Researcher: The target is a Eubacteriales protein containing an RNA polymerase sigma-70 region 2 domain, and the sequence may cover just one domain. The binder is a nanobody, numbered sequentially rather than by an antibody scheme.

Target: MKPPLKMLIEKYRNNLYTAAFNVCKNAQDAEDVVQDTFLQYWSQKKEFETEQHIRAWLLRVAINKAKNKNNTFFQAKRVPAGGLYGNPGLPVGGVVRIV

Starting binder: QVQLQESGGGLVQAGGSLRLSCAASGSIDDDTLVGWYRQAPGKQRELVAHSLTELFIRYADSVKGRFTISRDNAKNTVYLQMNSLKPEDTAVYYCNAERKDAYGDVESYWGQGTQVTVSS

In silico complex, binder last:
Amino acid sequence: MKPPLKMLIEKYRNNLYTAAFNVCKNAQDAEDVVQDTFLQYWSQKKEFETEQHIRAWLLRVAINKAKNKNNTFFQAKRVPAGGLYGNPGLPVGGVVRIV
Amino acid sequence: QVQLQESGGGLVQAGGSLRLSCAASGSIDDDTLVGWYRQAPGKQRELVAHSLTELFIRYADSVKGRFTISRDNAKNTVYLQMNSLKPEDTAVYYCNAERKDAYGDVESYWGQGTQVTVSS
Repeated sequence: MKPPLKMLIEKYRNNLYTAAFNVCKNAQDAEDVVQDTFLQYWSQKKEFETEQHIRAWLLRVAINKAKNKNNTFFQAKRVPAGGLYGNPGLPVGGVVRIV
Repeated sequence: QVQLQESGGGLVQAGGSLRLSCAASGSIDDDTLVGWYRQAPGKQRELVAHSLTELFIRYADSVKGRFTISRDNAKNTVYLQMNSLKPEDTAVYYCNAERKDAYGDVESYWGQGTQVTVSS
């Protein structure tokens, strides 16, 4: 199932924020974790059977990202598909982003 | 497929403002990740701002509070309002759009870039 992304954000962002903040204890880091979690959801190809599976996945990913905020040695950065440079007007890469 | 064309660059004095526009030849919707990147001579291209839906907006630390990304999906246009410009903002600015294809793979599209030069 694929609910509208905006609906998922409106419904679950506060739950993700609370879970992330409880782990990283930093408001800005928790907000970044929420955004990165939804970016990962948006970019991945996994299909979920139920919305409850989506919720559980979002929470698990958010908690893991919040733990990684406390460990700066292993933080990953988002890069556009196909890298930082592409040809104007042409698609670049179509493969999973590095996160 | 999507073609992107930036406009609005130019020469401006420090402390001034510019508004960049990015016209897309295809539809932009809430499932399109839009962004602005910049590249100064001798430097790597870096993220300036990106937006996934109106709800999730992120800025580089160096531009927070000075730059604002926005979009008008009805006009297939992305904007970057740049205020309180500094010489360090001098770069070629690139529009980027990403969306899922029919197979669920993310495709990334780039514009040609527009030069912004901030004189002291």

Where does it sit?

Modeller: CDR2 lies against target helices carrying Leu5, Ile9, Gln35 and Trp42, while CDR3 and the framework meet a target loop stretch from Arg78 onward. All structures and binding effects here are model predictions, so experiments might show something different. Each variant is compared with the reference, the best design so far.

Researcher: Take Arg58 to Lys in CDR2. The arginine forms a salt bridge with target Asp36 and a hydrogen bond to the backbone of target Asp32.

Modeller: The predicted effect is negative. Lysine only grazes target Gln35 and Asp36, and the pose shifts. Charge alone seems insufficient without arginine's reach and multiple hydrogen-bond donors.

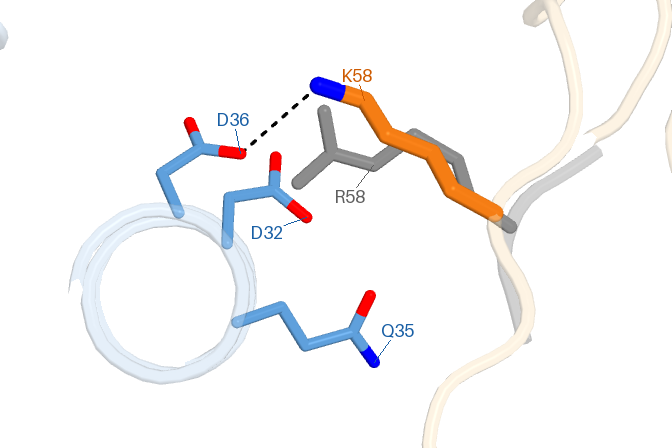
Arg58 to Lys beside target Asp32, Gln35 and Asp36, with the old side chain gray, the new one orange and target residues blue. Only one of the repeated predictions is pictured each time, with dashes for its possible hydrogen bonds; the discussion ignores those that don't recur across predictions.

Researcher: What about Gly104 to Ser in CDR3, where glycine just brushes target Lys45?

Modeller: Predicted binding is essentially unchanged. Serine rests against that lysine, apparently adding too little to matter.

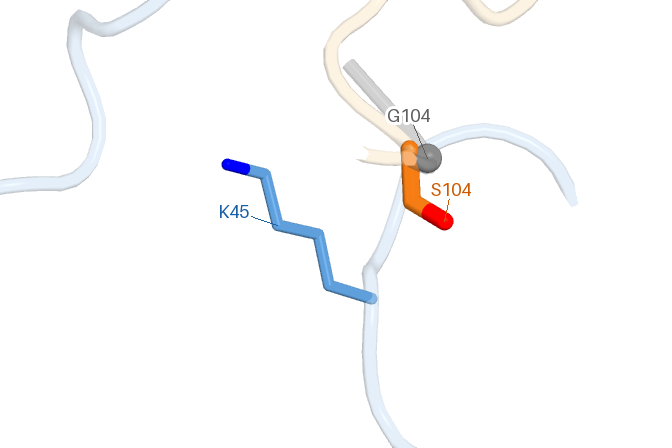
Gly104 to Ser beside target Lys45.

Researcher: And Lys100 to Asn in CDR3? The lysine hydrogen-bonds to the target backbone at Trp42 and Gln44, near the like charge of target Lys2.

Modeller: That variant is expected to be a weaker binder. Asparagine keeps only the Trp42 bond, and the pose shifts. Lysine's length probably matters more than the nearby repulsion.

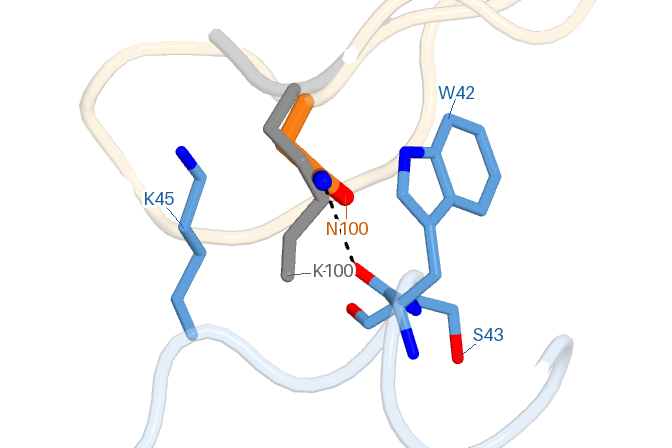
Lys100 to Asn near target Trp42, Ser43 and Lys45, with the old binder overlaid on the new pose.

Researcher: How about Arg58 to Ile, replacing the partner of target Asp32 and Asp36 with a hydrophobic residue?

Modeller: It is a large predicted loss, with no reliable binding arrangement. Isoleucine offers neither charge nor side-chain hydrogen bonds, which this acidic patch likely requires.

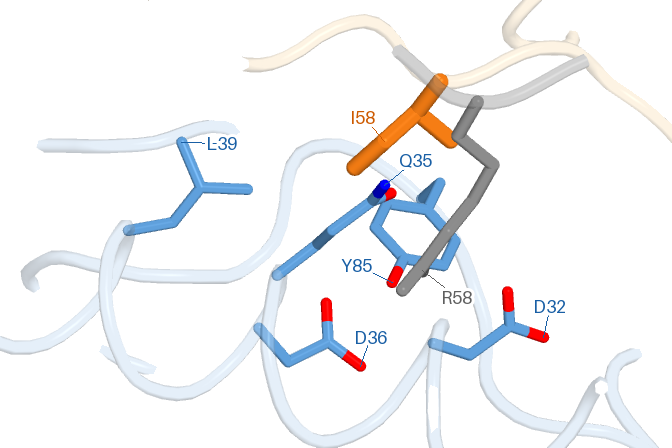
Arg58 to Ile with target Asp32, Gln35, Asp36, Leu39 and Tyr85.

Researcher: Leu52 in CDR2 nestles against target Leu5, Leu39 and Trp42. What does Leu52 to Val do?

Modeller: Predicted binding is reduced. Of those partners valine keeps only Leu39, and the binder repositions. It is probably too short to span this hydrophobic patch.

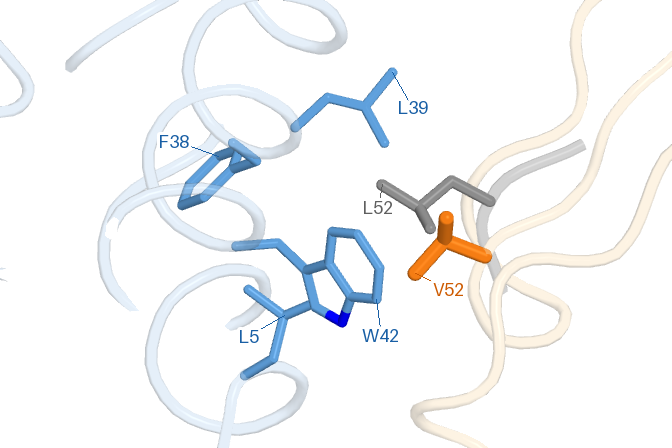
Leu52 to Val with target Leu5, Phe38, Leu39 and Trp42.

Researcher: Consider Ser108 to Glu in CDR3. Serine touches target Ala81 and pairs backbone to backbone with target Val92.

Modeller: The mutation is expected to reduce affinity. Glutamate makes no lasting contact, and the shifted binder loses framework contacts with target Pro80 and Leu84. An acid may fit poorly against this largely nonpolar loop.

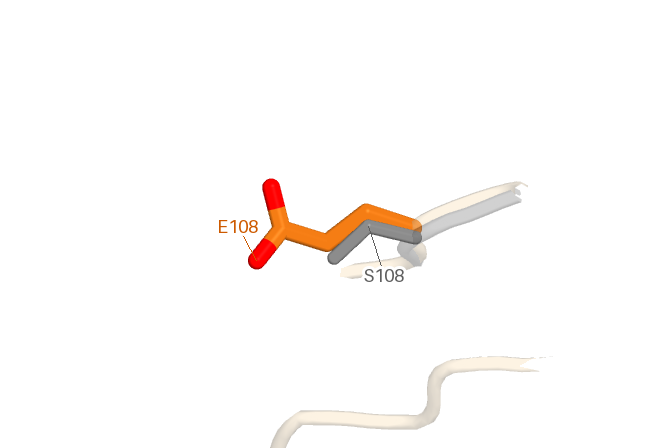
Ser108 to Glu, with the old binder overlaid on the new pose and no target residue close enough to draw.

Researcher: What of Tyr103 to Lys in CDR3? The tyrosine only skims target Lys45.

Modeller: Predicted binding is improved, and this variant becomes the reference. Lysine also just skims Lys45, while binder Asp105 gains packing there and binder Glu107 leaves target Pro91. These contacts don't clearly explain the result.

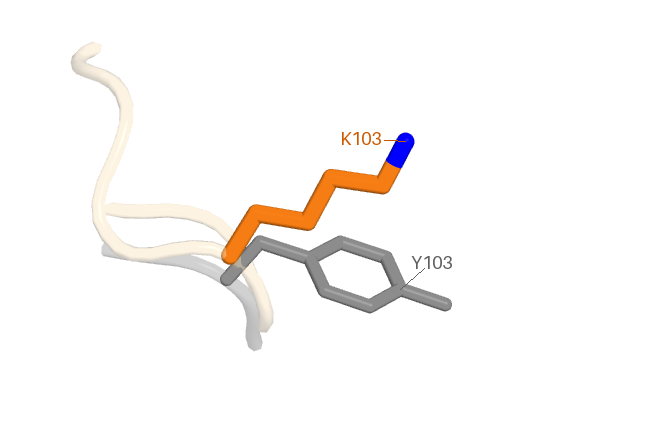
Tyr103 to Lys, with no target residue close enough to draw.

Researcher: And Phe56 to Asn in CDR2? The ring lies against target Ile9, Arg13, Gln35 and Phe38.

Modeller: That is a predicted gain, so Asn56 joins Lys103 in the reference. Asparagine sits against target Gln35 and hydrogen-bonds to its backbone, while binder Arg58 trades its backbone bond to target Asp32 for a salt bridge. These polar interactions may outweigh the lost aromatic packing.

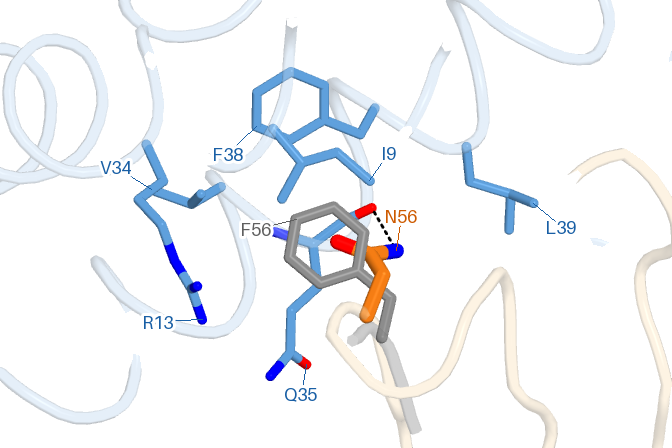
Phe56 to Asn among target Ile9, Arg13, Val34, Gln35, Phe38 and Leu39.

Researcher: Val106 in CDR3 touches target Trp42 and Ala81. How does Val106 to Phe fare?

Modeller: The predicted effect is negative. The ring contacts target Trp42, Ser43 and Tyr85, but the pose moves and binder Lys100 loses its packing on Trp42. The extra bulk may disturb its neighbours' fit.

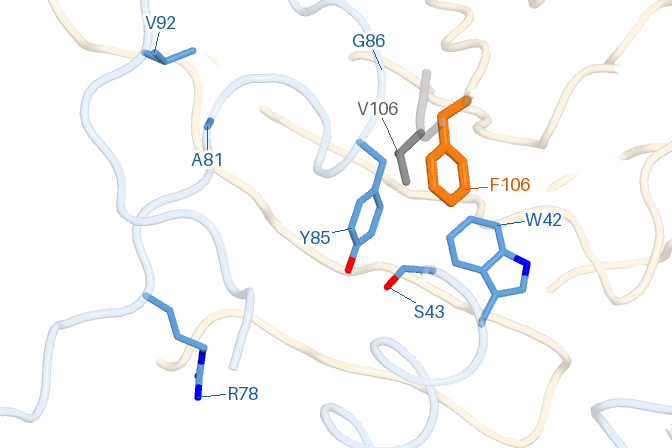
Val106 to Phe with target Trp42, Ser43, Arg78, Ala81, Tyr85, Gly86 and Val92.

Researcher: What about Glu98 to Ala in CDR3? Glutamate forms a salt bridge with target Arg78, touches Pro80 and hydrogen-bonds to the Ala81 backbone.

Modeller: Predicted binding stays about the same. The pose shifts and alanine merely grazes target Trp42, so those interactions appear dispensable.

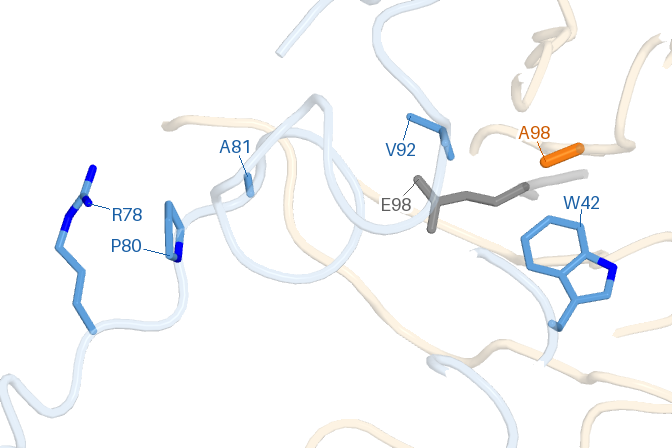
Glu98 to Ala with target Trp42, Arg78, Pro80, Ala81 and Val92.

Researcher: And Tyr109 to His in CDR3? In this reference, the tyrosine has no persistent target contact.

Modeller: The predicted effect is neutral. Histidine has none either, so there is probably little at stake.

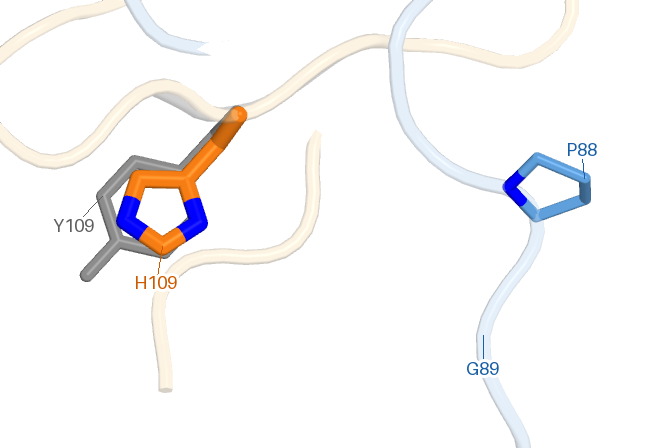
Tyr109 to His near target Pro88 and Gly89.

Researcher: In CDR1, the backbone of Asp31 hydrogen-bonds to target Trp42. What happens with Asp31 to Phe?

Modeller: It is expected to enhance affinity, and Phe31 enters the reference. The ring makes no consistent target contact, but binder Thr32 now meets target Trp42, and binder Leu52 and Asn56 meet target Phe38. The benefit may be indirect, through how the loops settle.

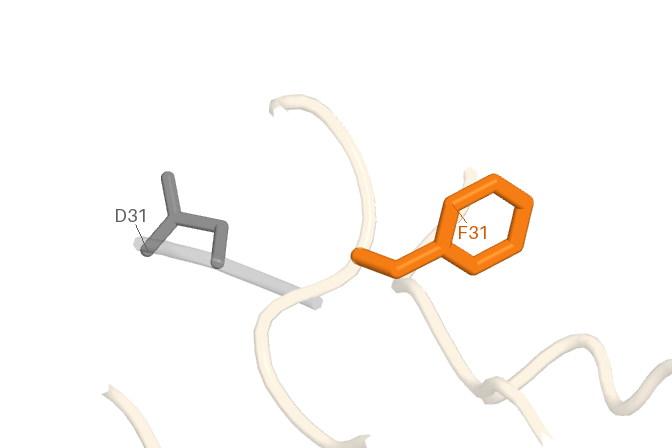
Asp31 to Phe, with the old binder overlaid on the new pose and no target residue close enough to draw.

Researcher: How about Ser108 to Arg? The serine still touches target Ala81 and pairs with the backbone of target Val92.

Modeller: Predicted binding is roughly unchanged. Arginine loses both contacts and the pose shifts, much as with glutamate. The contacts don't explain why only the acid carries a predicted penalty.

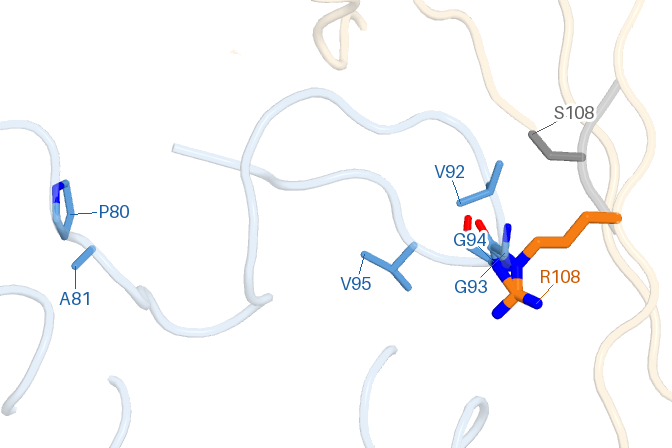
Ser108 to Arg with target Pro80, Ala81, Val92, Gly93, Gly94 and Val95.

Researcher: Ile57 in CDR2 hydrogen-bonds through its backbone to target Gln35. What does Ile57 to Gln do?

Modeller: There is no clear predicted gain or loss. Glutamine keeps that bond, as is plausible for a contact made by the main chain.

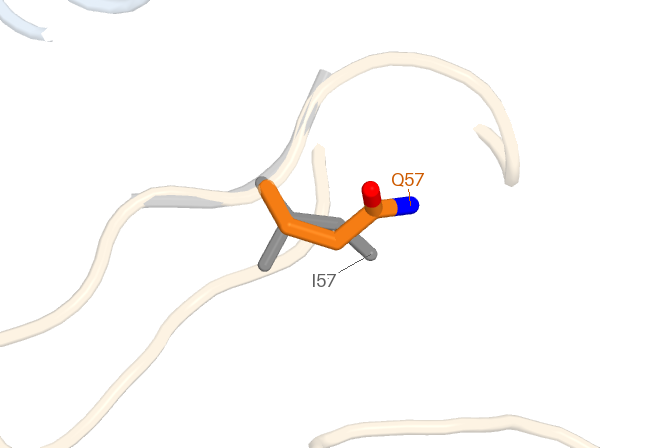
Ile57 to Gln, with no target residue close enough to draw.

Researcher: Take Leu55 to Asp in CDR2. Leucine lies against target Lys6, Ile9 and Glu10, and its backbone hydrogen-bonds to target Arg13.

Modeller: The variant is expected to be a much weaker binder. Aspartate hardly reaches target Lys6, Ile9 or Arg13. Despite the basic residues nearby, this spot seems to need nonpolar packing, and target Glu10 may repel an acid.

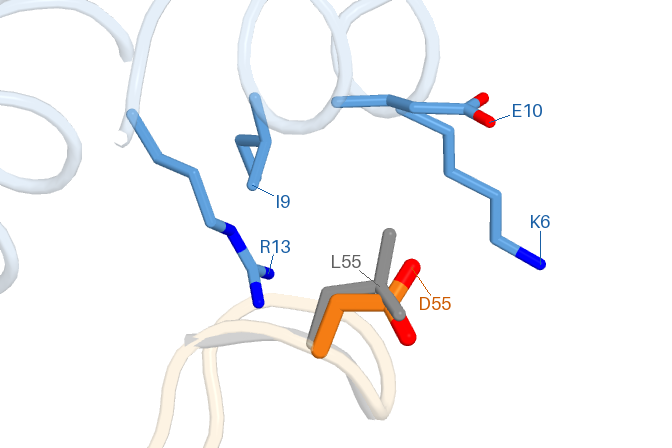
Leu55 to Asp with target Lys6, Ile9, Glu10 and Arg13.

Researcher: What about restoring the ring with Asn56 to Phe? Asparagine now touches target Gln35 and Phe38 and bonds to the Gln35 backbone.

Modeller: It is a predicted loss. Phenylalanine covers target Ile9, Arg13, Val34, Gln35 and Phe38, but both Asn56's bond and binder Ile57's bond to Gln35 disappear. Again, polar fit appears to count for more than broad contact.

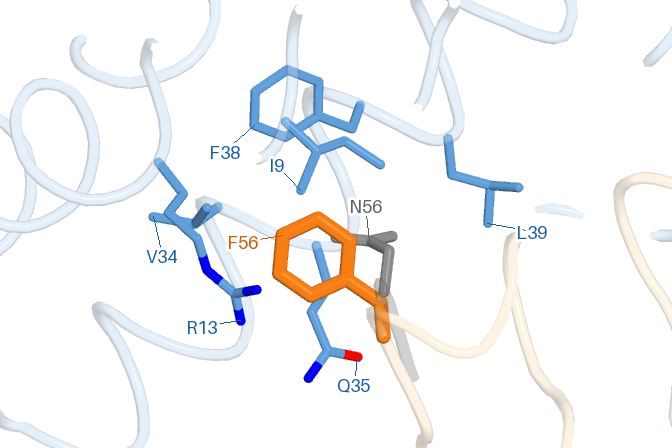
Asn56 to Phe among target Ile9, Arg13, Val34, Gln35, Phe38 and Leu39.

Researcher: And Leu33 to Gln in CDR1, where leucine rests on target Leu39 and Trp42?

Modeller: The predicted effect is strongly negative, and no dependable pose emerges. A polar amide is probably costly to bury against these hydrophobic side chains.

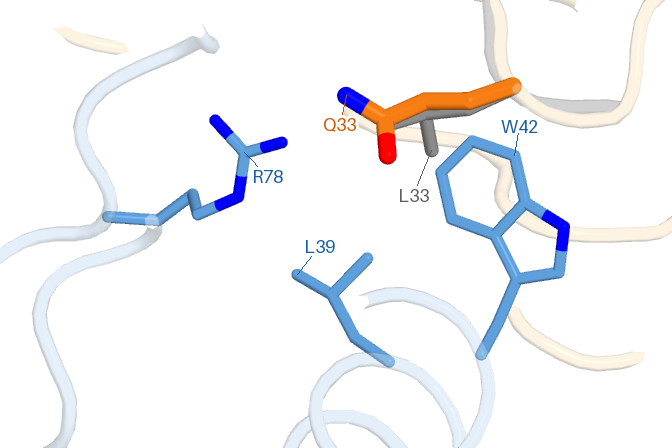
Leu33 to Gln near target Leu39, Trp42 and Arg78, with the variant overlaid on the earlier design's pose.

Researcher: How does Glu98 to Gln fare? Glutamate touches target Trp42 and Pro80, pairs with Arg78 and bonds to the Ala81 backbone.

Modeller: Predicted binding is about level with the reference. The pose shifts and glutamine retains only the Trp42 contact. As with alanine, the salt bridge seems to add little overall.

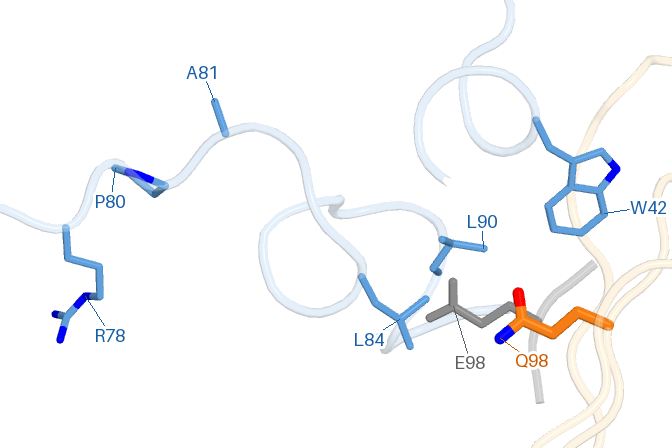
Glu98 to Gln with target Trp42, Arg78, Pro80, Ala81, Leu84 and Leu90.

Researcher: What about Leu52 to Phe? The leucine now contacts target Leu5, Phe38, Leu39 and Trp42.

Modeller: Predicted binding is sharply reduced. The ring keeps those partners and adds target Gln35, but binder Thr53 and Leu55 lose their packing on target Lys6, and Leu55 also leaves Glu10. Phenylalanine may wedge CDR2 away from that helix, so leucine seems to fit between too small and too large.

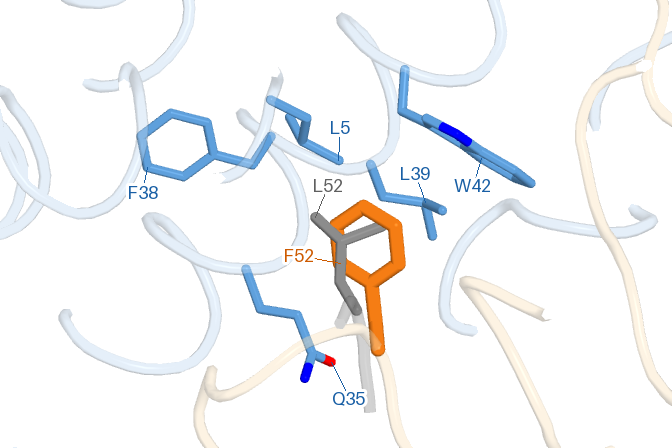
Leu52 to Phe with target Leu5, Gln35, Phe38, Leu39 and Trp42.

Researcher: Which design comes out best overall?

Modeller: The one carrying Asp31 to Phe, Phe56 to Asn and Tyr103 to Lys. It is expected to be a much stronger binder than the start, with a confidently predicted interface.

Final binder: QVQLQESGGGLVQAGGSLRLSCAASGSIDDFTLVGWYRQAPGKQRELVAHSLTELNIRYADSVKGRFTISRDNAKNTVYLQMNSLKPEDTAVYYCNAERKDAKGDVESYWGQGTQVTVSS

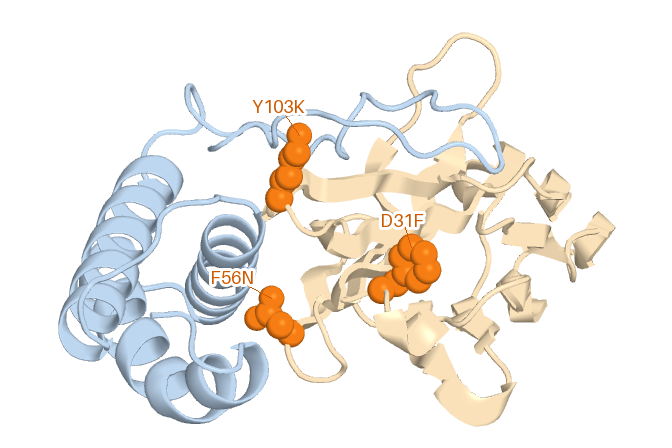
The final complex, with the target pale blue, the binder pale orange and side chains that differ from the start as orange spheres.

Researcher: So what does this target want from a binder?

Modeller: The predictions favor leucine at binder positions 33 and 52, against the hydrophobic patch around target Leu39 and Trp42, and at 55, against target Ile9. Beside these, they favor Asn56 bonding to target Gln35, Arg58 pairing with target Asp32 and Asp36, and Lys100 reaching the target backbone at Trp42 and Gln44. Phe31 and Lys103 appear to help indirectly, while binder positions 57, 98, 104 and 109 tolerate the substitutions tried. Framework Tyr37, Arg45 and Trp110 hold the target loop around Leu84, though no variant tests them directly.

The predictions argue against polar or acidic replacements at binder positions 33 and 55, resizing Leu52, shortening Arg58 or Lys100, an acid at 108, and phenylalanine at 56 or 106, where a wider contact surface comes with weaker predicted binding.